Designing a minibinder against a Larkinella rosea peptidase domain

An isoleucine on a strand of the target offers both a hydrophobic side chain to pack against and a backbone to pair with. The target is the Peptidase S24/S26A/S26B/S26C domain-containing protein of Larkinella rosea, possibly just one domain of it, and the binder has 86 residues.

Target sequence: MDPQENKSPRLSNAILIGQLQPEHIAEIPFVSKEIVPAFIENGFGVIEYSYPYFLGSKNQVKITHKHIVYEAIDDSMKPSIKQGDKILGYFIGKEELESINEGMYILIFNDQLMMRRIRENTLSTNGTRLLYTDNDQLAPKVAFLGDISEVWNAIGSNVSVP

Starting binder: QEVVTGDLNIPAKSLNDAVQKAITIIYDAYREALKEKADEDDDEELNLWARIYRDPDDDEPDEDGYFPLRVEMPKELYRVARLLLQ

Computed backbone of the complex, before any changes:
């Protein structure tokens, strides 16, 4: 037996960044960019495939029927989220926008699925919410609650979501 | 189960993306390997696990857009994962 040469690699300077065990993966309904128009129109029922999503070593998230994996379709949340990134979402509904003050969200706004950041609650001031992009070159969208149909909290991945 | 140390070169725009993709590929390799065993009437058990490492100096993709992630995992999974990446 040669345990020193057969141990986990000579990675003394390497950083462990992921440890896959079966309990760290969940099959979660996947909203790929290909199904977005159908998903907006018909909701959860159109999702045919799951994404094997890595929950991470700390595994604080309990997966329920309210979870989806969203595939980011553009760079509007750059540099935090890049096109193609897989984001874990938890359905909270548009009524929660009345009380939340900040965070990152997946929304259907005017029949378009997008990710935006909320930074302040302006409803009492002017009846709208400001939907920020993390991409500084883009202006926020001004949204009446009536123009938002569905909302998910973006709870991110185990590796990092700003 | 025989264990190997190897590299997976993952096309990704960020380290976070690379790790998710690597996990997905390893999981897909596991499911593919199970299909092979069923087709060949092989009842040897295959365990799903892996350890994924990065070099401290590698926090960006290389010039071709790949992250070189180092892995420690069952040899059979590594073989199939490499095939899926081709």
């Amino acid at each position: 037996m040669d345990p020193q040469e057969n141990k986990s690699p000579r990675l003394s300077n390497a950083i462990l960044i992921g440890q896959l065990q079966p309990e760290h993966i969940a099959e979660i309904p996947f909203v790929s960019k290909e199904i977005v128009p159908a998903f907006i129109e018909n909701g959860f029922g159109v999702i045919e495939y799951s994404y094997p999503y890595f929950l991470g070593s700390k595994n604080q998230v309990k997966i329920t029927h309210k979870h989806i994996v969203y595939e980011a379709i553009d760079d509007s949340m750059k540099p935090s989220i890049k096109q193609g990134d897989k984001i874990l979402g938890y359905f909270i509904g548009k009524e929660e926008l009345e009380s939340i003050n900040e965070g990152m969200y997946i929304l259907i706004f005017n029949d378009q699925l997008m990710m935006r950041r909320i930074r302040e609650n302006t409803l009492s001031t002017n009846g709208t919410r400001l939907l920020y992009t993390d991409n500084d070159q883009l202006a926020p969208k001004v949204a009446f609650l009536g123009d938002i149909s569905e909302v998910w909290n973006a709870i991110g991945s185990n590796v990092s979501v700003p | 189960q025989e264990v190997v140390t190897g590299d997976l070169n993952i096309p990704a725009k960020s380290l976070n993306d690379a790790v998710q993709k690597a996990i997905t590929i390893i999981y897909d390799a596991y499911r593919e390997a199970l299909k092979e065993k069923a087709d060949e009437d092989d009842d040897e058990e295959l365990n799903l696990w892996a350890r994924i490492y990065r070099d401290p100096d590698d926090d960006e993709p290389d010039e071709d857009g790949y992250f070189p992630l180092r892995v420690e995992m069952p040899k059979e999974l590594y073989r199939v994962a490499r095939l899926l990446l081709q």

That isoleucine is target I17. The binder's second strand pairs with the target backbone from I15 to L20, while its first helix lies against target I17, L20, I25, P52, F54 and V159. All structures here are predicted, and each effect comes from comparing computed interfaces rather than from measurement. Substitutions always refer to the binder, and each design is compared with the baseline, the best design so far.

1. In the first helix, Q20 touches target Y53 and hydrogen-bonds to the backbone of target F54, and T24 rests on target P52. In the second strand, I52 pairs with and packs against target I17 and G18. Does the binder attach better after Q20R/T24R/I52Q? Result: No, it is predicted to attach less well, and the baseline stands. No reliable pose emerges. A polar side chain beside target I17 may be costly, but the arginines could equally be responsible.

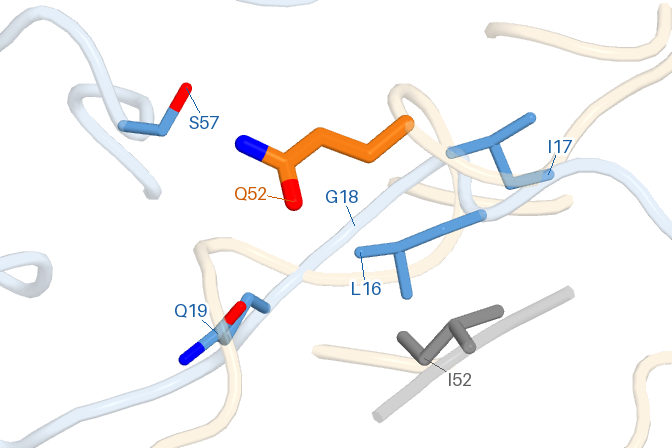
I52Q laid onto the earlier pose near target L16, I17, G18 and Q19, with the old side chain gray, the new one orange and target residues blue. Here and below, any dashes link polar atoms that lie close in one sampled model; the discussion ignores those that don't recur across predictions.

2. T5, in the first strand, grazes target P9, and loop residue L46 has no lasting contact. How does T5E/L46E affect recognition of the target? Result: Predicted recognition looks essentially the same, so the baseline is kept. Neither glutamate holds a contact, and contacts elsewhere change modestly. Both positions probably lie too far out for the charges to matter.

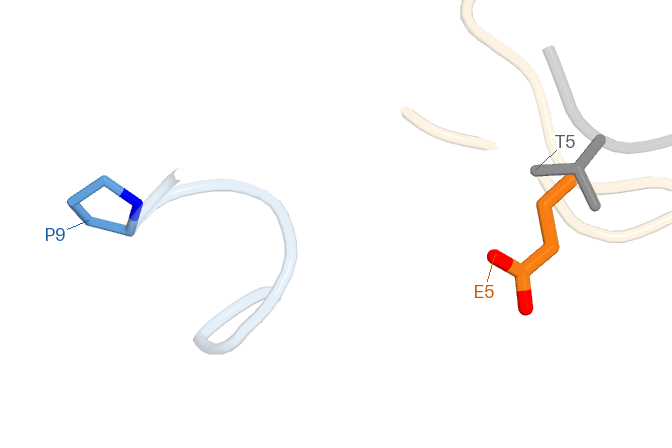
T5E beside target P9.

3. R51, in the second strand, lies against target L16, while R70, in the third, only brushes target R10 and L11. Does the R51Q/R70F variant lose affinity? Result: No, it gains predicted affinity and becomes the baseline. Q51 still meets target L16, and F70 packs against target R10, L11 and A14. An aromatic ring plausibly suits this patch better than a positive charge near another arginine, although the two substitutions are not separated.

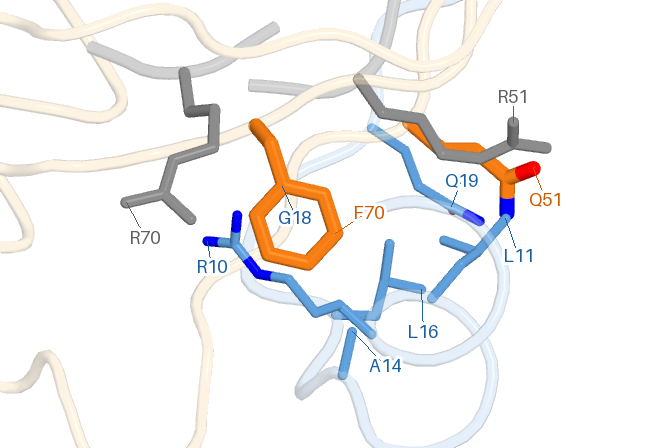
R70F and R51Q with target R10, L11, A14, L16, G18 and Q19.

4. Q20 now lies against target V159 and hydrogen-bonds to its backbone. Y53, in the second strand, covers target L11, A14, I15 and L16. In which direction does Q20V/Y53L push binding? Result: Downward, in the prediction, and both are dropped. The binder cannot be placed with confidence. Valine has no side-chain group for hydrogen bonding and leucine covers less surface than tyrosine, so either could be the cause.

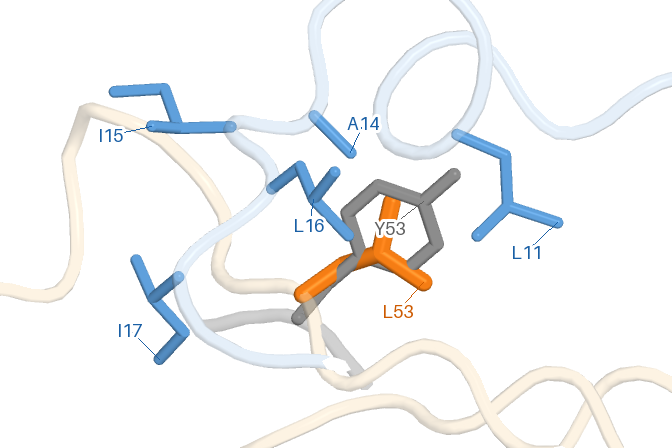
Y53L with target L11, A14, I15, L16 and I17.

5. D17, in the first helix, is just within reach of target V159. Could D17N cost the binder some of its grip? Result: No, the modelled grip tightens, making this the baseline. N17 also only grazes target V159, while binder Q51 gains a hydrogen bond to target Q19. The substitution removes a negative charge, but the local contacts do not explain the improvement.

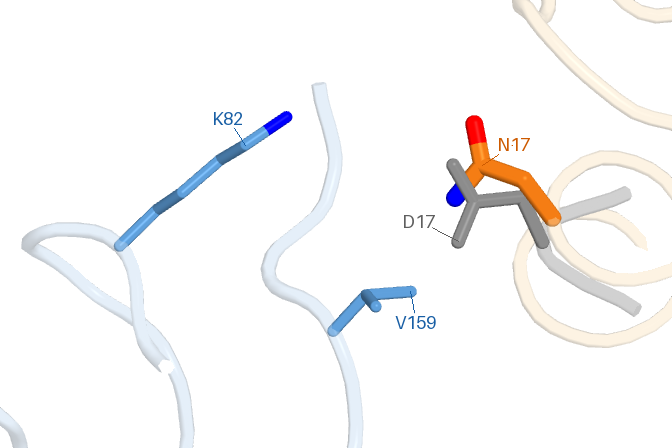
D17N with target K82 and V159.

6. Y27, in the first helix, packs against target I25 and P52 and hydrogen-bonds to target E27. Loop residue L48 rests on target L20 and P22. Gain, loss or no change from Y27F/L48A? Result: A predicted loss, and the baseline stays. F27 reaches target Y53 and F54 as well but loses the hydrogen bond, and A48 only skims the surface. Despite new contacts farther along the helix, binder I23 leaves target L20 and binder Q20 stops packing against target V159. The missing hydroxyl, the missing leucine bulk or both may matter.

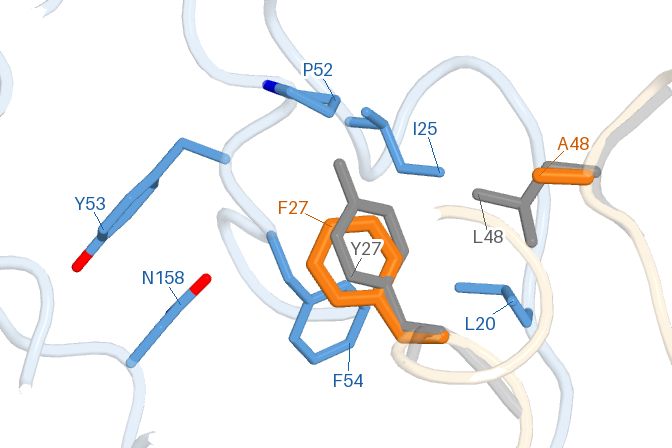
Y27F and L48A near target L20, I25, P52, Y53 and F54, with the old binder laid onto the new pose.

7. R31, late in the first helix, makes glancing contact with target P52. Does the binder attach better after R31K? Result: No, it attaches less well in the model, and arginine stays. K31 forms a salt bridge with target E27, which binder Y27 now also packs against. These contacts look favorable and leave the decline unexplained.

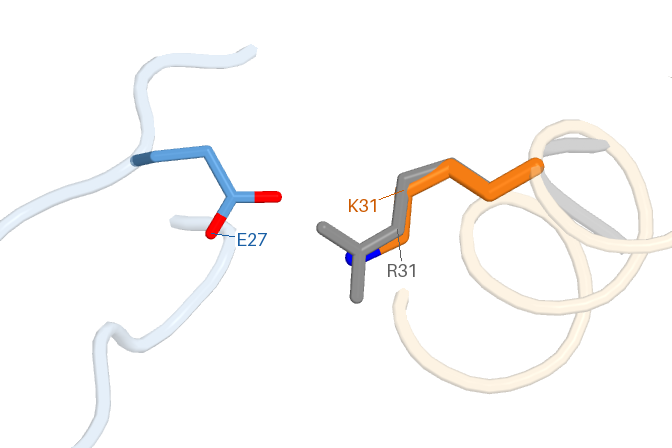
R31K beside target E27, with the old binder laid onto the new pose.

8. R54, in the second strand, pairs its backbone with target I15 and lays its side chain across target I15 and I17. What does R54K do to recognition? Result: Predicted recognition suffers, so lysine is not kept. K54 preserves the charge, the pairing and the packing partners, and the contacts offer no explanation.

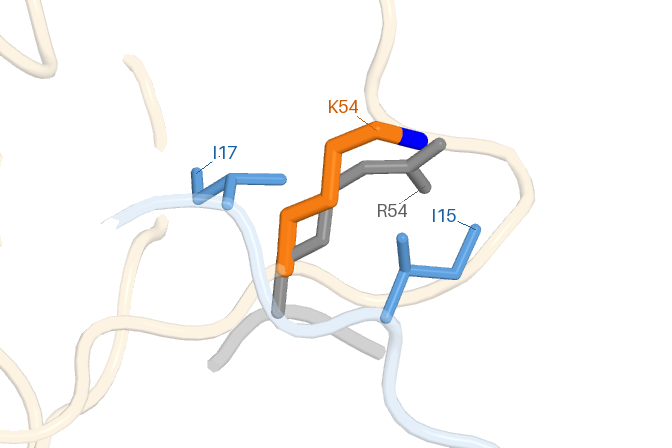
R54K with target I15 and I17.

9. Methionine offers an uncharged chain in place of R54 over those same target isoleucines. Does the R54M variant lose affinity? Result: Yes, computed affinity is lost, and the baseline holds. M54 keeps the local contacts, but the pose moves, binder Q51 loses its hydrogen bond to target Q19, and binder L69 leaves target I17. Since lysine also falls short, lost charge is unlikely to be the whole reason.

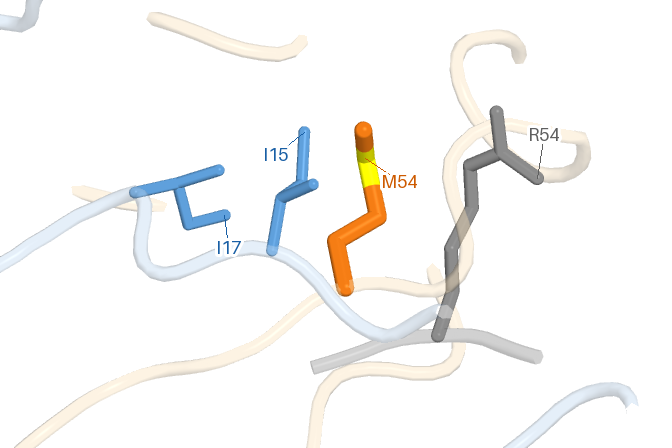
R54M with target I15 and I17.

10. Loop residue W49 lightly touches target L20 and Q21, and F70 sits against target R10, L11 and A14. Which way does W49Q/F70Y push binding? Result: Sharply downward, by prediction, and neither is retained. No dependable pose remains. Tryptophan may support the binder's own fold, or the added hydroxyl may fit the patch poorly; this design cannot tell which.

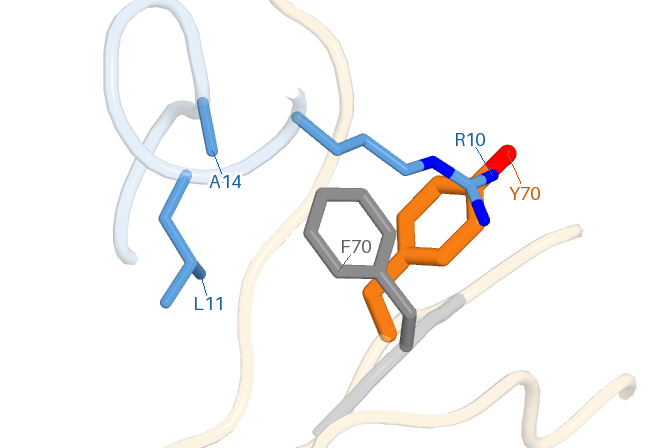
F70Y laid onto the earlier pose near target R10, L11 and A14.

11. R31 still only brushes target P52. Could R31Y cost the binder some grip? Result: Yes, the predicted grip loosens, and arginine remains. Y31 hydrogen-bonds to target E27. As with lysine, a new polar contact with this glutamate brings no benefit, for reasons the contacts do not reveal.

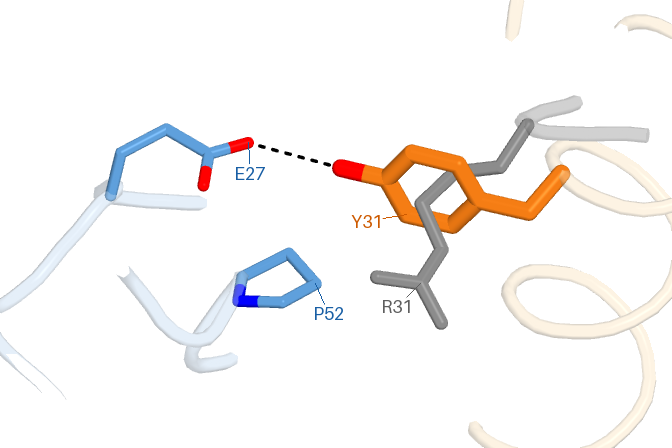
R31Y with target E27 and P52.

12. K21, in the first helix, sits at the fringe of target V159 and V161. Gain, loss or no change from K21I? Result: A computed gain, giving a new baseline. I21 packs against target V159 and P162. A branched hydrophobic side chain probably suits this nonpolar end of the target chain better than a charged one.

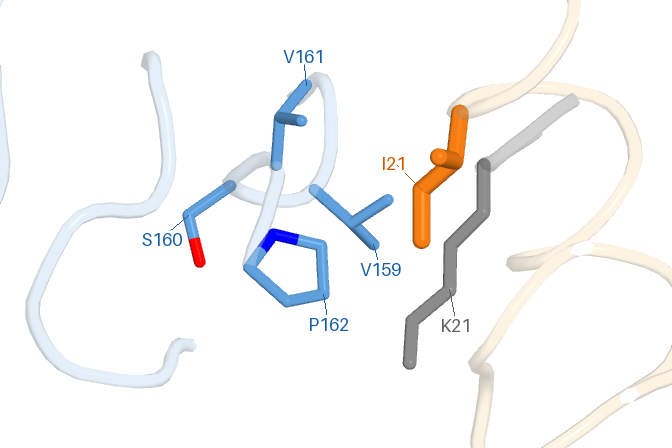
K21I with target V159, S160, V161 and P162.

13. N17 now packs against target V159, while D28, farther along the helix, has no stable contact. Does the binder attach better after N17D/D28L? Result: Yes, it is predicted to attach better, and both carry forward. The restored D17 stays on target V159 and L28 grazes target P52. Binder I25 gains contact with target V161, while binder L69 leaves target I17. Because aspartate fared worse than asparagine in design 5, leucine is the likelier contributor, though it is not tested alone.

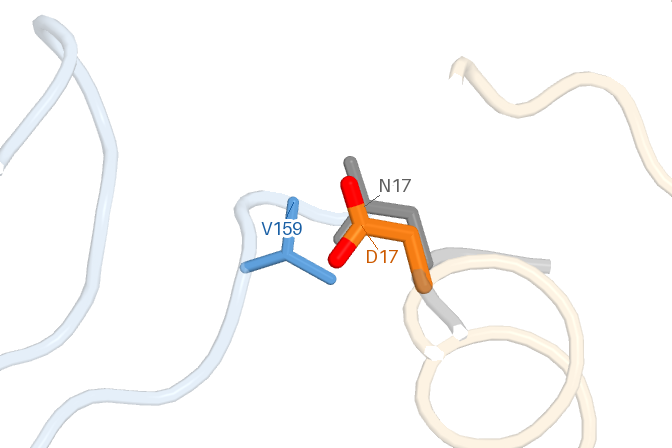
N17D beside target V159.

14. R54 still pairs with target I15 and lies across target I15 and I17, while R82, in the second helix, stays clear of the interface. How does R54K/R82L affect recognition? Result: Modelled recognition is essentially unchanged, and the baseline is kept. K54 retains its contacts and L82 makes no lasting one, while binder T5 and L15 lose hold of target L11 and I17 respectively. The earlier cost of lysine may depend on its surroundings or be offset by R82L.

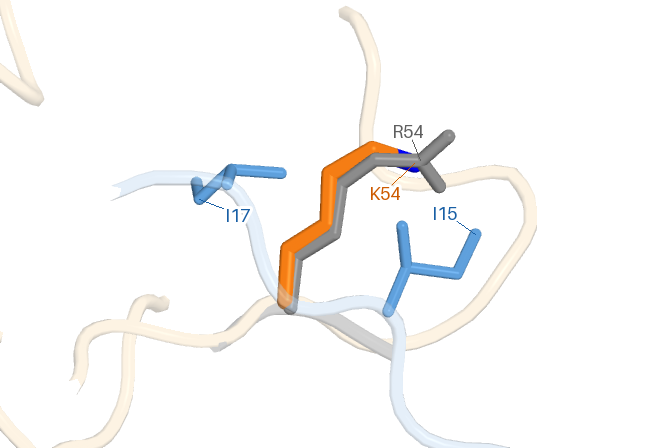
R54K against target I15 and I17.

15. In the helix, T24 now rests on target V161 and R31 forms a salt bridge with target E27. Q51 touches target L16 and hydrogen-bonds to target Q19. Does the T24I/R31K/Q51L variant lose affinity? Result: No, predicted affinity rises, and all three enter the baseline. I24 stays on target V161, K31 keeps the bridge, and L51 packs against target L16 while giving up target Q19. Better hydrophobic matching at 24 and 51 is a plausible reason, since R31K alone was unfavorable in design 7, but no single substitution can be credited.

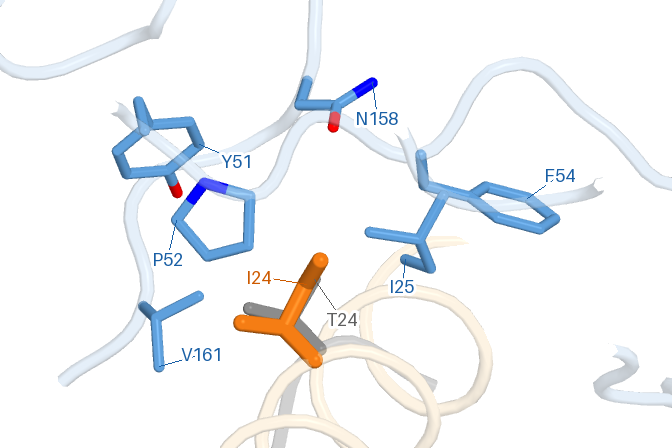
T24I near target I25, Y51, P52, F54, N158 and V161.

16. I26, in the first helix, packs against target L20. In which direction does I26F push binding? Result: Steeply downward, according to the prediction, so isoleucine stays. F26 additionally reaches target Q21, P22 and I25, but the binder shifts. Some new helix contacts form, while binder D7 loses its salt bridge with target R10, binder L15 leaves target I17, and binder D17 leaves target V159. The ring is probably too bulky for the original fit.

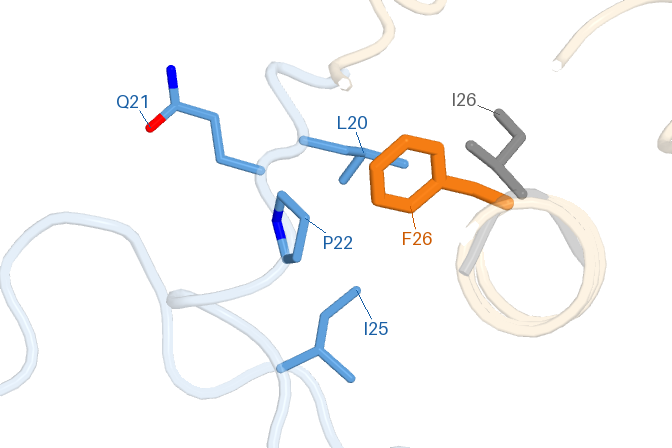
I26F near target L20, Q21, P22 and I25, with the old binder laid onto the new pose.

The best overall is design 15, which carries K21I/T24I/D28L/R31K/R51L/R70F relative to the start. It is predicted to bind far better, with a confidently modelled interface.

Final binder: QEVVTGDLNIPAKSLNDAVQIAIIIIYLAYKEALKEKADEDDDEELNLWALIYRDPDDDEPDEDGYFPLFVEMPKELYRVARLLLQ

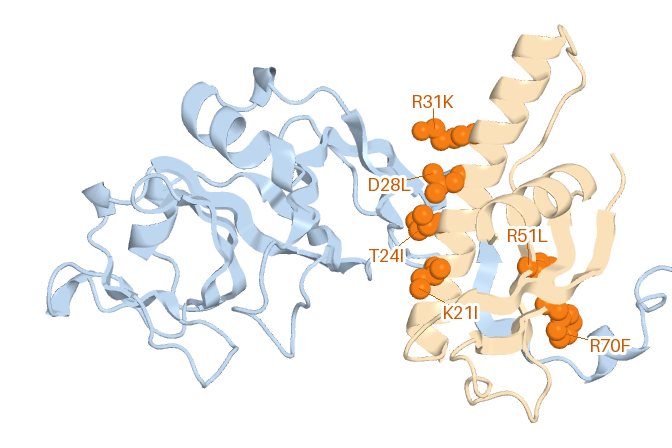
The final complex, with the target pale blue, the binder pale orange and the side chains that differ from the start as orange spheres.

What does this target want from a binder? The predictions favor a strand, binder A50 to R54, that pairs with the target backbone at I15, I17, G18 and L20. Its best side chains so far are leucine at 51, isoleucine at 52, tyrosine at 53 and arginine at 54, with binder F70 alongside on target R10, L11 and A14.

They also favor a largely aliphatic helix face: binder L15 and V19 on target I17, binder I23 and I26 on target L20 together with loop residue L48, and binder I21, I24 and I25 on the target's V159 to P162 stretch. The benefit of isoleucine at 21 is shown on its own. Polar contacts complete the interface, with binder Q20 bonding to the backbone of target V159, binder Y27 and K31 meeting target E27, and binder D7 and D55 meeting target R10.

The predictions argue against phenylalanine at binder position 26, methionine at 54 and tyrosine at 31. They also suggest caution in replacing binder Q20, Y27, L48, W49, I52, Y53 or F70, although those losses come from combined substitutions. Extra contacts are not enough, especially when they displace the pose.